# Design review of a minibinder against the TNF receptor 1A death domain

The target was the death domain of rat tumor necrosis factor receptor superfamily member 1A.

Target sequence: PAMLYAVVDGVPPTRWKEFMRLLGLSEHEIERLELQNGRCLREAHYSMLEAWRRRTPRHEATLDVVGRVLCDMNLRGCLENIRETL

Starting binder sequence: SAILSELLFFFGSEEKARRIYRIIKKIIGSSGKVSKEEKEKIIKIVIKTLKKYFPDLDDEDEETIIYILRKMN

A model of the two together, with the target as the first chain:
């Protein structure tokens, strides 16, 4: 839980949906989880990351995979800050 | 440490992740540097040791720890 919030808080909110799509969450799931969490953006983003983690084979649902996507998004600095938070 | 961060992310329990990390660090040392040929032998030793201390580790736990260790330099 603390690690998931570190990711949520470390990624720019305006880039979050892009991040979820690149991790493999469908647009339908992103929209559903956004609606389910009302106006609480932080909790909506947490729910999306949790959904990705639950649906992805456990050995592929790693911080290394998250980090590779963030690097592809030119957000390497975010990855470094997330790792330093722990 | 990249290993500890991955364990924290995977297990969600700081206590369990740190206990596992302590065992790994004891076997491979603080540097975490091993030759490519020795890496698979060390991974087998780590898994064998972890199963001794954590008999409730399931196959997915083992697979994930192996993945994490294979990514180390």
């Amino acid at each position: 839980p603390a690690m998931l919030y570190a990711v949520v808080d470390g990624v720019p909110p305006t880039r979050w949906k892009e991040f979820m799509r690149l991790l493999g969450l469908s647009e339908h799931e992103i929209e559903r989880l956004e609606l389910q969490n009302g106006r609480c953006l932080r909790e909506a983003h947490y729910s999306m990351l949790e959904a990705w983690r639950r649906r992805t084979p456990r050995h592929e649902a790693t911080l290394d995979v998250v980090g590779r996507v963030l690097c592809d998004m030119n957000l390497r600095g975010c990855l470094e800050n997330i790792r330093e938070t722990l | 440490s990249a290993i500890l961060s991955e364990l924290l992310f995977f297990f969600g329990s700081e206590e369990k992740a740190r206990r596992i990390y302590r065992i790994i660090k004891k076997i491979i040392g603080s540097s975490g540097k091993v030759s490519k040929e020795e890496k698979e032998k060390i991974i087998k030793i780590v898994i064998k040791t972890l199963k001794k201390y954590f008999p409730d580790l399931d196959d997915e736990d083992e697979e994930t720890i192996i993945y994490i260790l294979r990514k180390m330099n």

All structures and binding effects described here were predicted by computation, not measured in a laboratory.

Step 1. Predicted binding strength for the binder variant F9→M/D58→N was lower than for the starting design, which remained the template. The changes replaced an aromatic ring in helix 1 with a flexible side chain and removed a negative charge from a loop. Neither design could be placed reliably on the target, so contacts could not explain the decline.

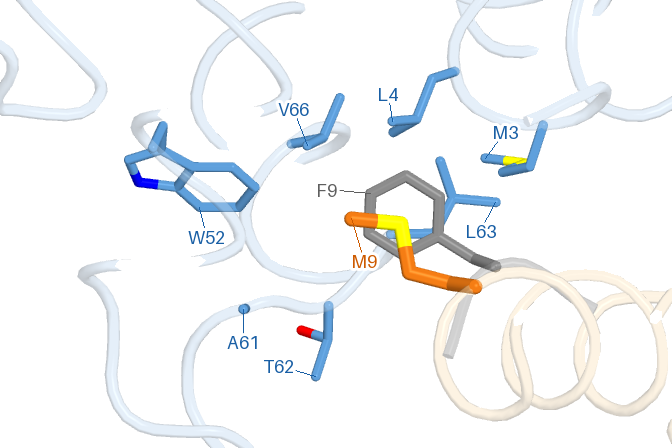
F9→M near target M3, L4, W52 and L63, with the old side chain gray, the new one orange and target residues blue. The close-ups each come from a single predicted structure, whose polar contacts are dashed; a bond that most other predictions lack is treated as absent in the text.

Step 2. Where E6→D/Y67→F was made, the binder's computed affinity slipped, and the pair was dropped. An acid in helix 1 became shorter and a ring in helix 4 lost its hydroxyl. The binding geometry was still uncertain, leaving the cause unknown.

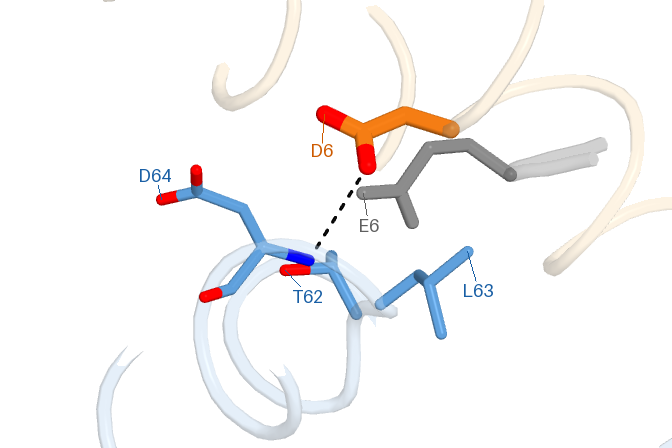
E6→D with target T62, L63 and D64.

Step 3. Owing to G12→I/D61→Y, the modelled complex weakened. A loop glycine gained a branched hydrophobic side chain, and helix 4 traded an acid for a ring. Again there was no dependable structure to interpret, and the starting design stayed the template.

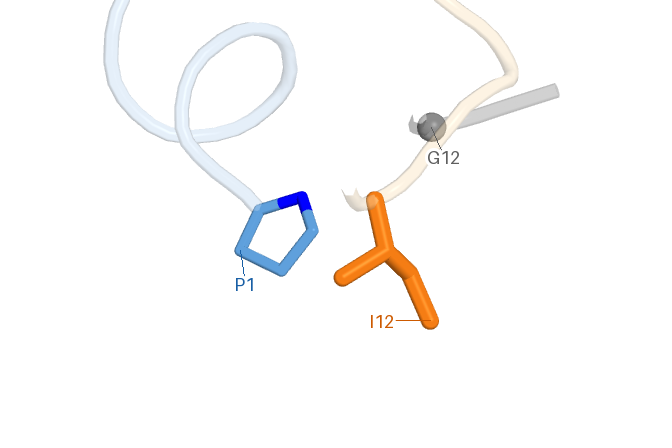
G12→I with target P1.

Step 4. The G12→D/T64→V variant had higher predicted affinity than the template and replaced it. The binder now took a well-defined position, in which its D12 formed a salt bridge with target R53 and its V64 lay against target R58 and H59. An acid suited the arginine, and exchanging threonine's hydroxyl for a methyl plausibly improved packing, though this step did not separate the two effects.

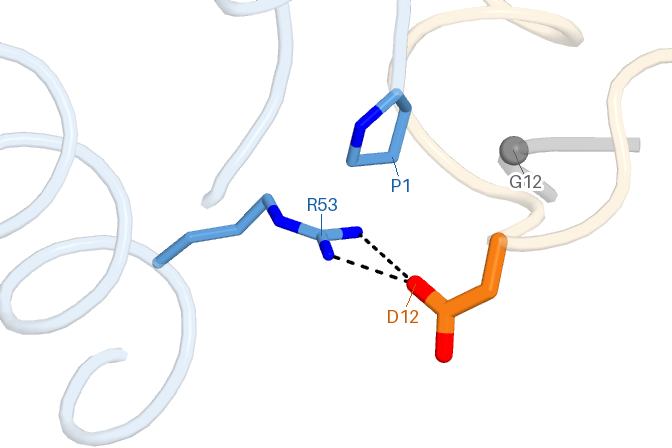
G12→D with target P1 and R53.

Step 5. The E60→D/K71→N variant's predicted engagement with the target remained about steady, and the template was kept. Binder D60 preserved the glutamate's salt bridge to target R58. Binder N71 gave up the lysine's salt bridge to target D64, but also removed a positive charge near target R68, so these effects may have offset each other. Nearby, binder Y67 replaced V64 against target H59, and binder E6 met target T62.

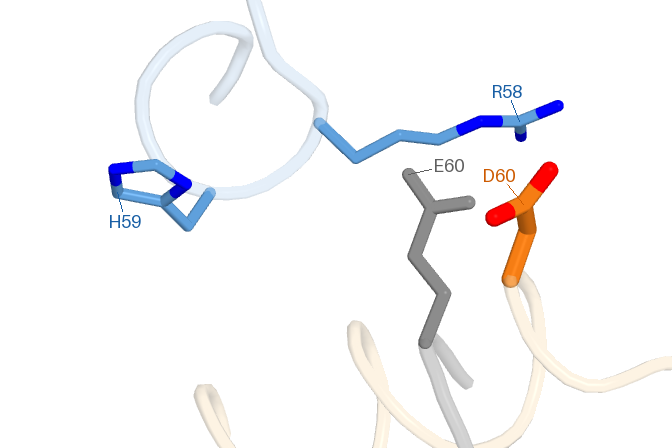
E60→D with target R58 and H59.

Step 6. E6→S/F10→Y brought a predicted gain in complex formation and was carried forward. Binder E6 had hydrogen-bonded to the backbone of target L63 and D64, while sitting close to the latter's negative charge. Serine only grazed target L63 and R83 and presumably relieved that repulsion. Binder Y10 kept the backbone hydrogen bond to target R53 and the packing against target R58, and added a hydrogen bond to R58. Binder A2 and S5 also gained hydrogen bonds to target R83, while binder F9 lost touch with target A61. Either change could have driven the gain.

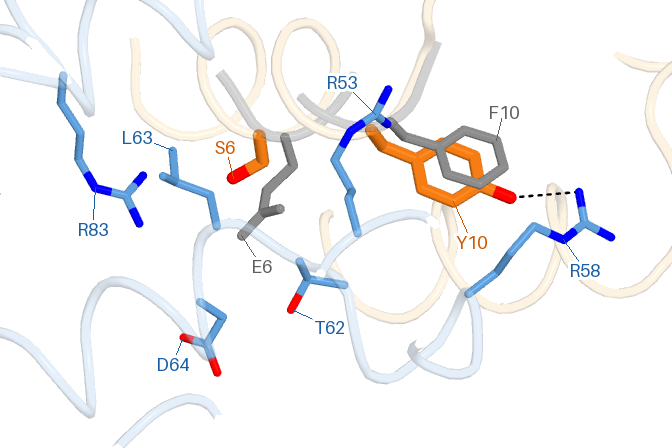
E6→S/F10→Y with target R53, R58, L63, D64 and R83.

Step 7. Computed binding strength for Y10→D/D58→Y was far lower than for the template, and the variant, which had no reliable placement, was rejected. Both original residues had held target R58, binder Y10 through packing and a hydrogen bond and binder D58 through a salt bridge. Swapping the locations of ring and acid apparently could not reproduce that arrangement.

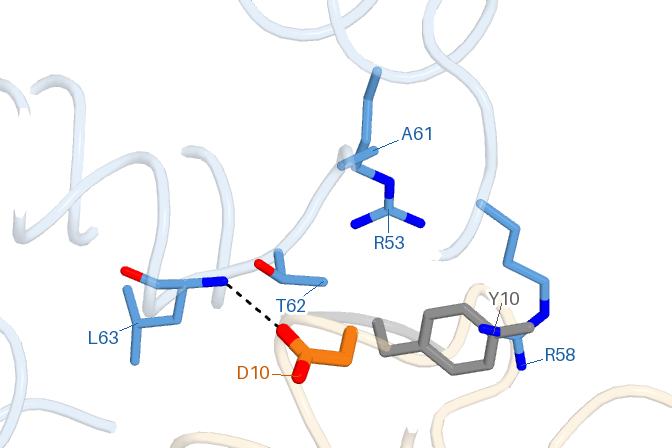
Y10→D with target R53, R58, A61 and T62.

Step 8. With S6→F/E60→W, expected affinity fell sharply, and the template stood. Tryptophan removed the acid through which binder E60 had paired with target R58, while phenylalanine added bulk where serine had brushed target L63 and R83. Lost charge pairing and crowding were both plausible, but the variant's position was too uncertain to tell.

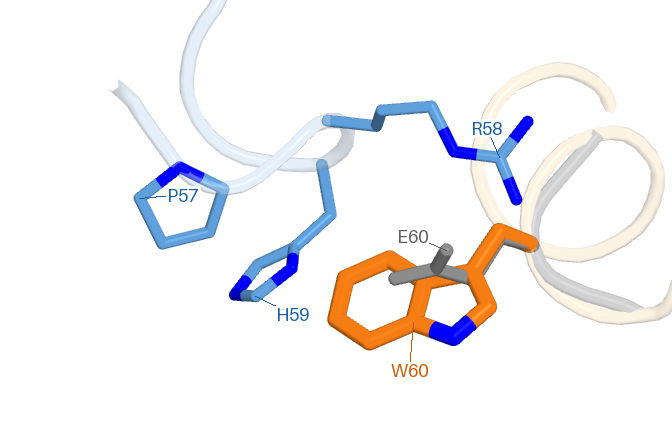
E60→W overlaid on the earlier design's pose, with target P57, R58 and H59.

Step 9. Owing to F9→Y/D61→G, the predicted complex weakened greatly and lost its defined geometry, so neither change was kept. Binder F9 had occupied a largely hydrophobic pocket formed by target M3, L4, V7, W52, R53, T62, L63 and V66, where a hydroxyl may have been costly to bury. Glycine also removed binder D61's salt bridge to target R58 and could have destabilized helix 4.

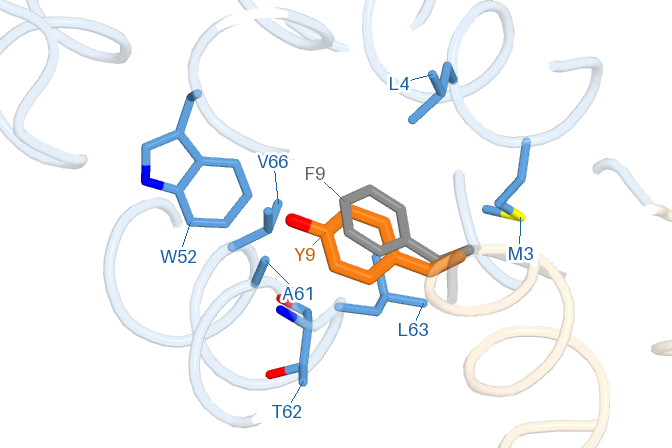
F9→Y overlaid on the earlier design's pose, with target M3, L4, W52, L63 and V66.

Step 10. The F9→D/E14→M variant's modelled engagement faded severely, and it was discarded. No trustworthy complex emerged. Binder E14 had made only glancing contact with target A2, so the likelier cause was the exchange of the pocket-filling F9 ring for a small, charged side chain.

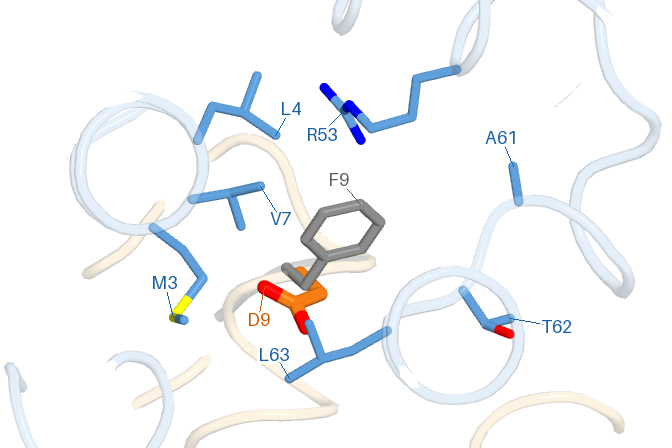
F9→D overlaid on the earlier design's pose, with target M3, L4, V7 and L63.

Step 11. S5→Y/S6→W produced a large predicted loss in complex formation and was set aside. Binder S5 had rested against target M3 and R83 and hydrogen-bonded to the latter, with binder S6 close by. Two large rings probably kept this face of helix 1 from seating, although the variant gave no clear binding mode to confirm it.

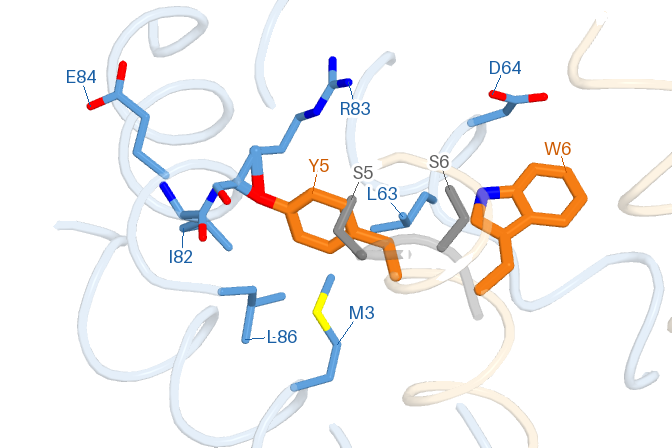
S5→Y/S6→W with target M3, L63, D64, R83 and L86.

Step 12. For A2→H/E63→I, predicted binding was stronger than for the template, and both changes were adopted. Binder H2 retained alanine's backbone hydrogen bond to target R83 and added packing against that arginine. Binder position 63 had no persistent target contact before or after. The histidine offered the more visible explanation, but an indirect benefit from isoleucine remained possible.

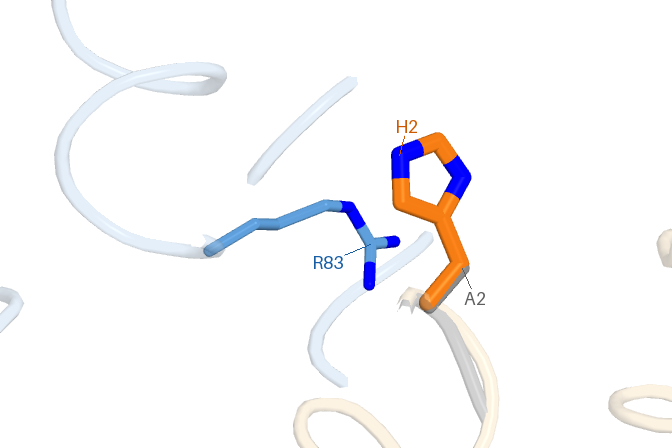
A2→H with target R83.

Step 13. Predicted binding strength for S5→A/E60→D was about level with the template, which was retained. Binder A5 still touched target M3 and R83 but lacked serine's hydrogen bond. Binder D60 kept the salt bridge to target R58 and the hydrogen bond to target H59, losing the bond to the R58 backbone. Hydrogen bonds from binder H2 and S6 to target R83 also disappeared, as did a salt bridge from binder D12 to target R54, suggesting that these polar contacts were not essential.

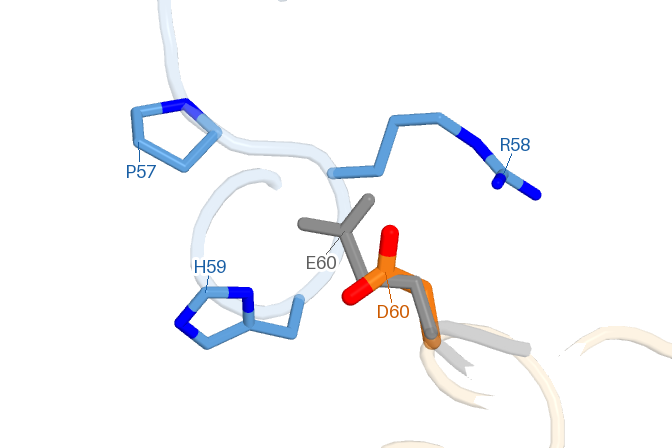
E60→D with target P57, R58 and H59.

Step 14. Where E60→H/D61→W was made, computed affinity dropped steeply, and the template was unchanged. Both binder acids had formed salt bridges with target R58, and E60 had also hydrogen-bonded to target H59. The variant could not be positioned with confidence, plausibly because helix 4 had lost its charge match to the arginine while gaining bulk.

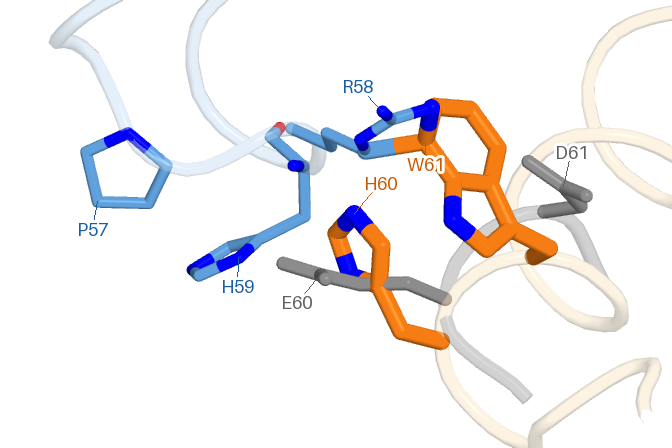
E60→H/D61→W with target P57, R58 and H59.

Step 15. Owing to K25→M/E60→D/Y67→G, the modelled complex strengthened, and this variant became the template. Binder D60 kept the salt bridge to target R58 and the hydrogen bond to target H59, and both it and binder I63 now packed against H59. The bond to the target R58 backbone and binder D12's bridge to target R54 were lost. Binder positions 25 and 67 made no lasting target contact in either design. Because E60→D had appeared in two neutral steps, the gain may have depended on indirect effects of its companions.

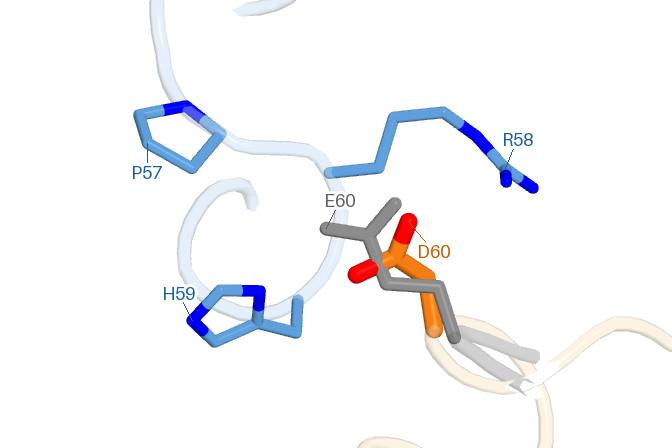
E60→D with target P57, R58 and H59.

Step 16. The D12→Y/V64→Y variant had far lower predicted affinity than the template and was rejected. One tyrosine removed binder D12's salt bridge to target R53, and the other may have been too large for the space binder V64 had filled against target H59 and T62. Without a credible structure for the variant, neither explanation could be checked.

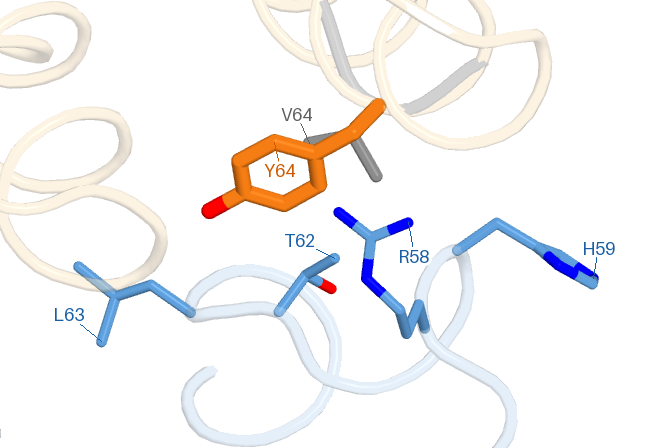
V64→Y overlaid on the earlier design's pose, with target R58, H59, T62 and L63.

Step 17. The S5→A/V64→T variant's expected engagement faded, and the template stood. Binder A5 still touched target R83 but lost the hydrogen bond to it and the contact with target M3, and binder S6 lost its bond to R83 as well. Binder T64 only skimmed target R58, H59 and T62. Since S5→A had been tolerated in step 13, looser packing by the more polar threonine was a reasonable suspect, although the M3 contact had survived on that occasion.

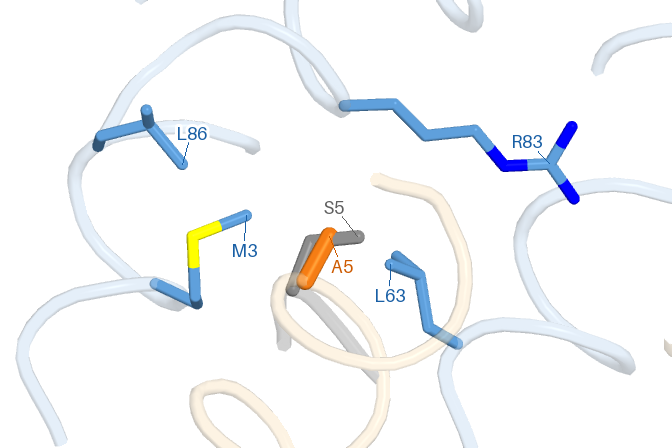
S5→A with target M3, L63, R83 and L86.

Step 18. Y10→N/V64→A led to a large predicted loss in complex formation and was not kept. Binder N10 preserved the backbone hydrogen bond to target R53 but lost tyrosine's packing and hydrogen bond with target R58. Binder A64 scarcely reached target R58 and H59. Binder D60's salt bridge to target R58 also went, along with the contacts of binder S5 with target M3 and binder S6 with target R83. Shortening both side chains appeared to loosen both contacting helices.

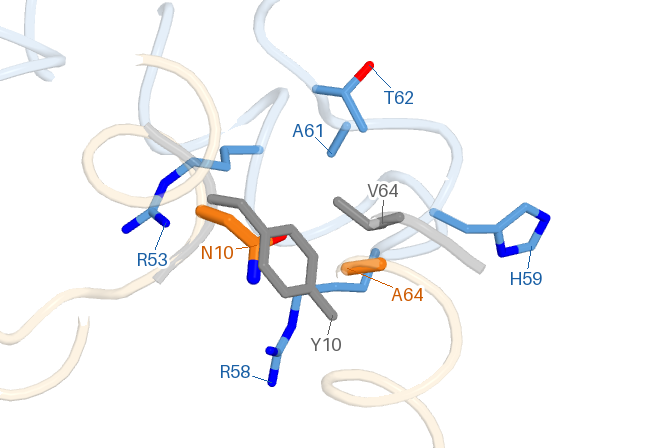
Y10→N/V64→A with target R53, R58, H59, A61 and T62.

The best design overall came from step 15 and was predicted to bind far better than the start. It carried A2→H/E6→S/F10→Y/G12→D/K25→M/E60→D/E63→I/T64→V/Y67→G.

Final binder sequence: SHILSSLLFYFDSEEKARRIYRIIMKIIGSSGKVSKEEKEKIIKIVIKTLKKYFPDLDDDDEIVIIGILRKMN

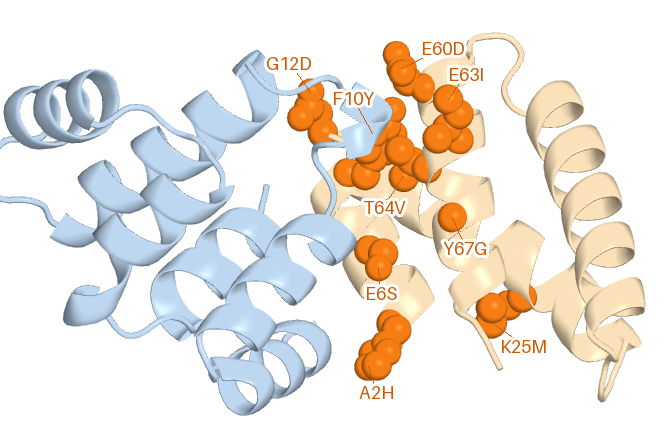
The whole final complex, with the target pale blue, the binder pale orange and side chains that differ from the start as orange spheres.

Because changes always came in combination, the preferences at single positions were inferred. On binder helix 1, the predictions favored phenylalanine at 9 for the hydrophobic pocket around target M3, W52 and L63, and tyrosine at 10 against target R58. They also favored histidine at 2 and small, uncharged residues at 5 and 6, facing target R83. Binder L4 and L8 contacted target L86 and M3 respectively but were never varied.

Beyond that helix, the predictions favored acids matched to the target's arginines: binder D12 for target R53, and binder D58, D61 and either acid at 60 for target R58. Valine at binder position 64 suited the surface at target H59 and T62, with binder I63 alongside, while binder K71's salt bridge appeared dispensable. The predictions disfavored designs that replaced binder F9, shortened Y10, put large rings at 5 or 6, removed the arginine-facing acids, or made position 64 smaller, more polar or much bulkier.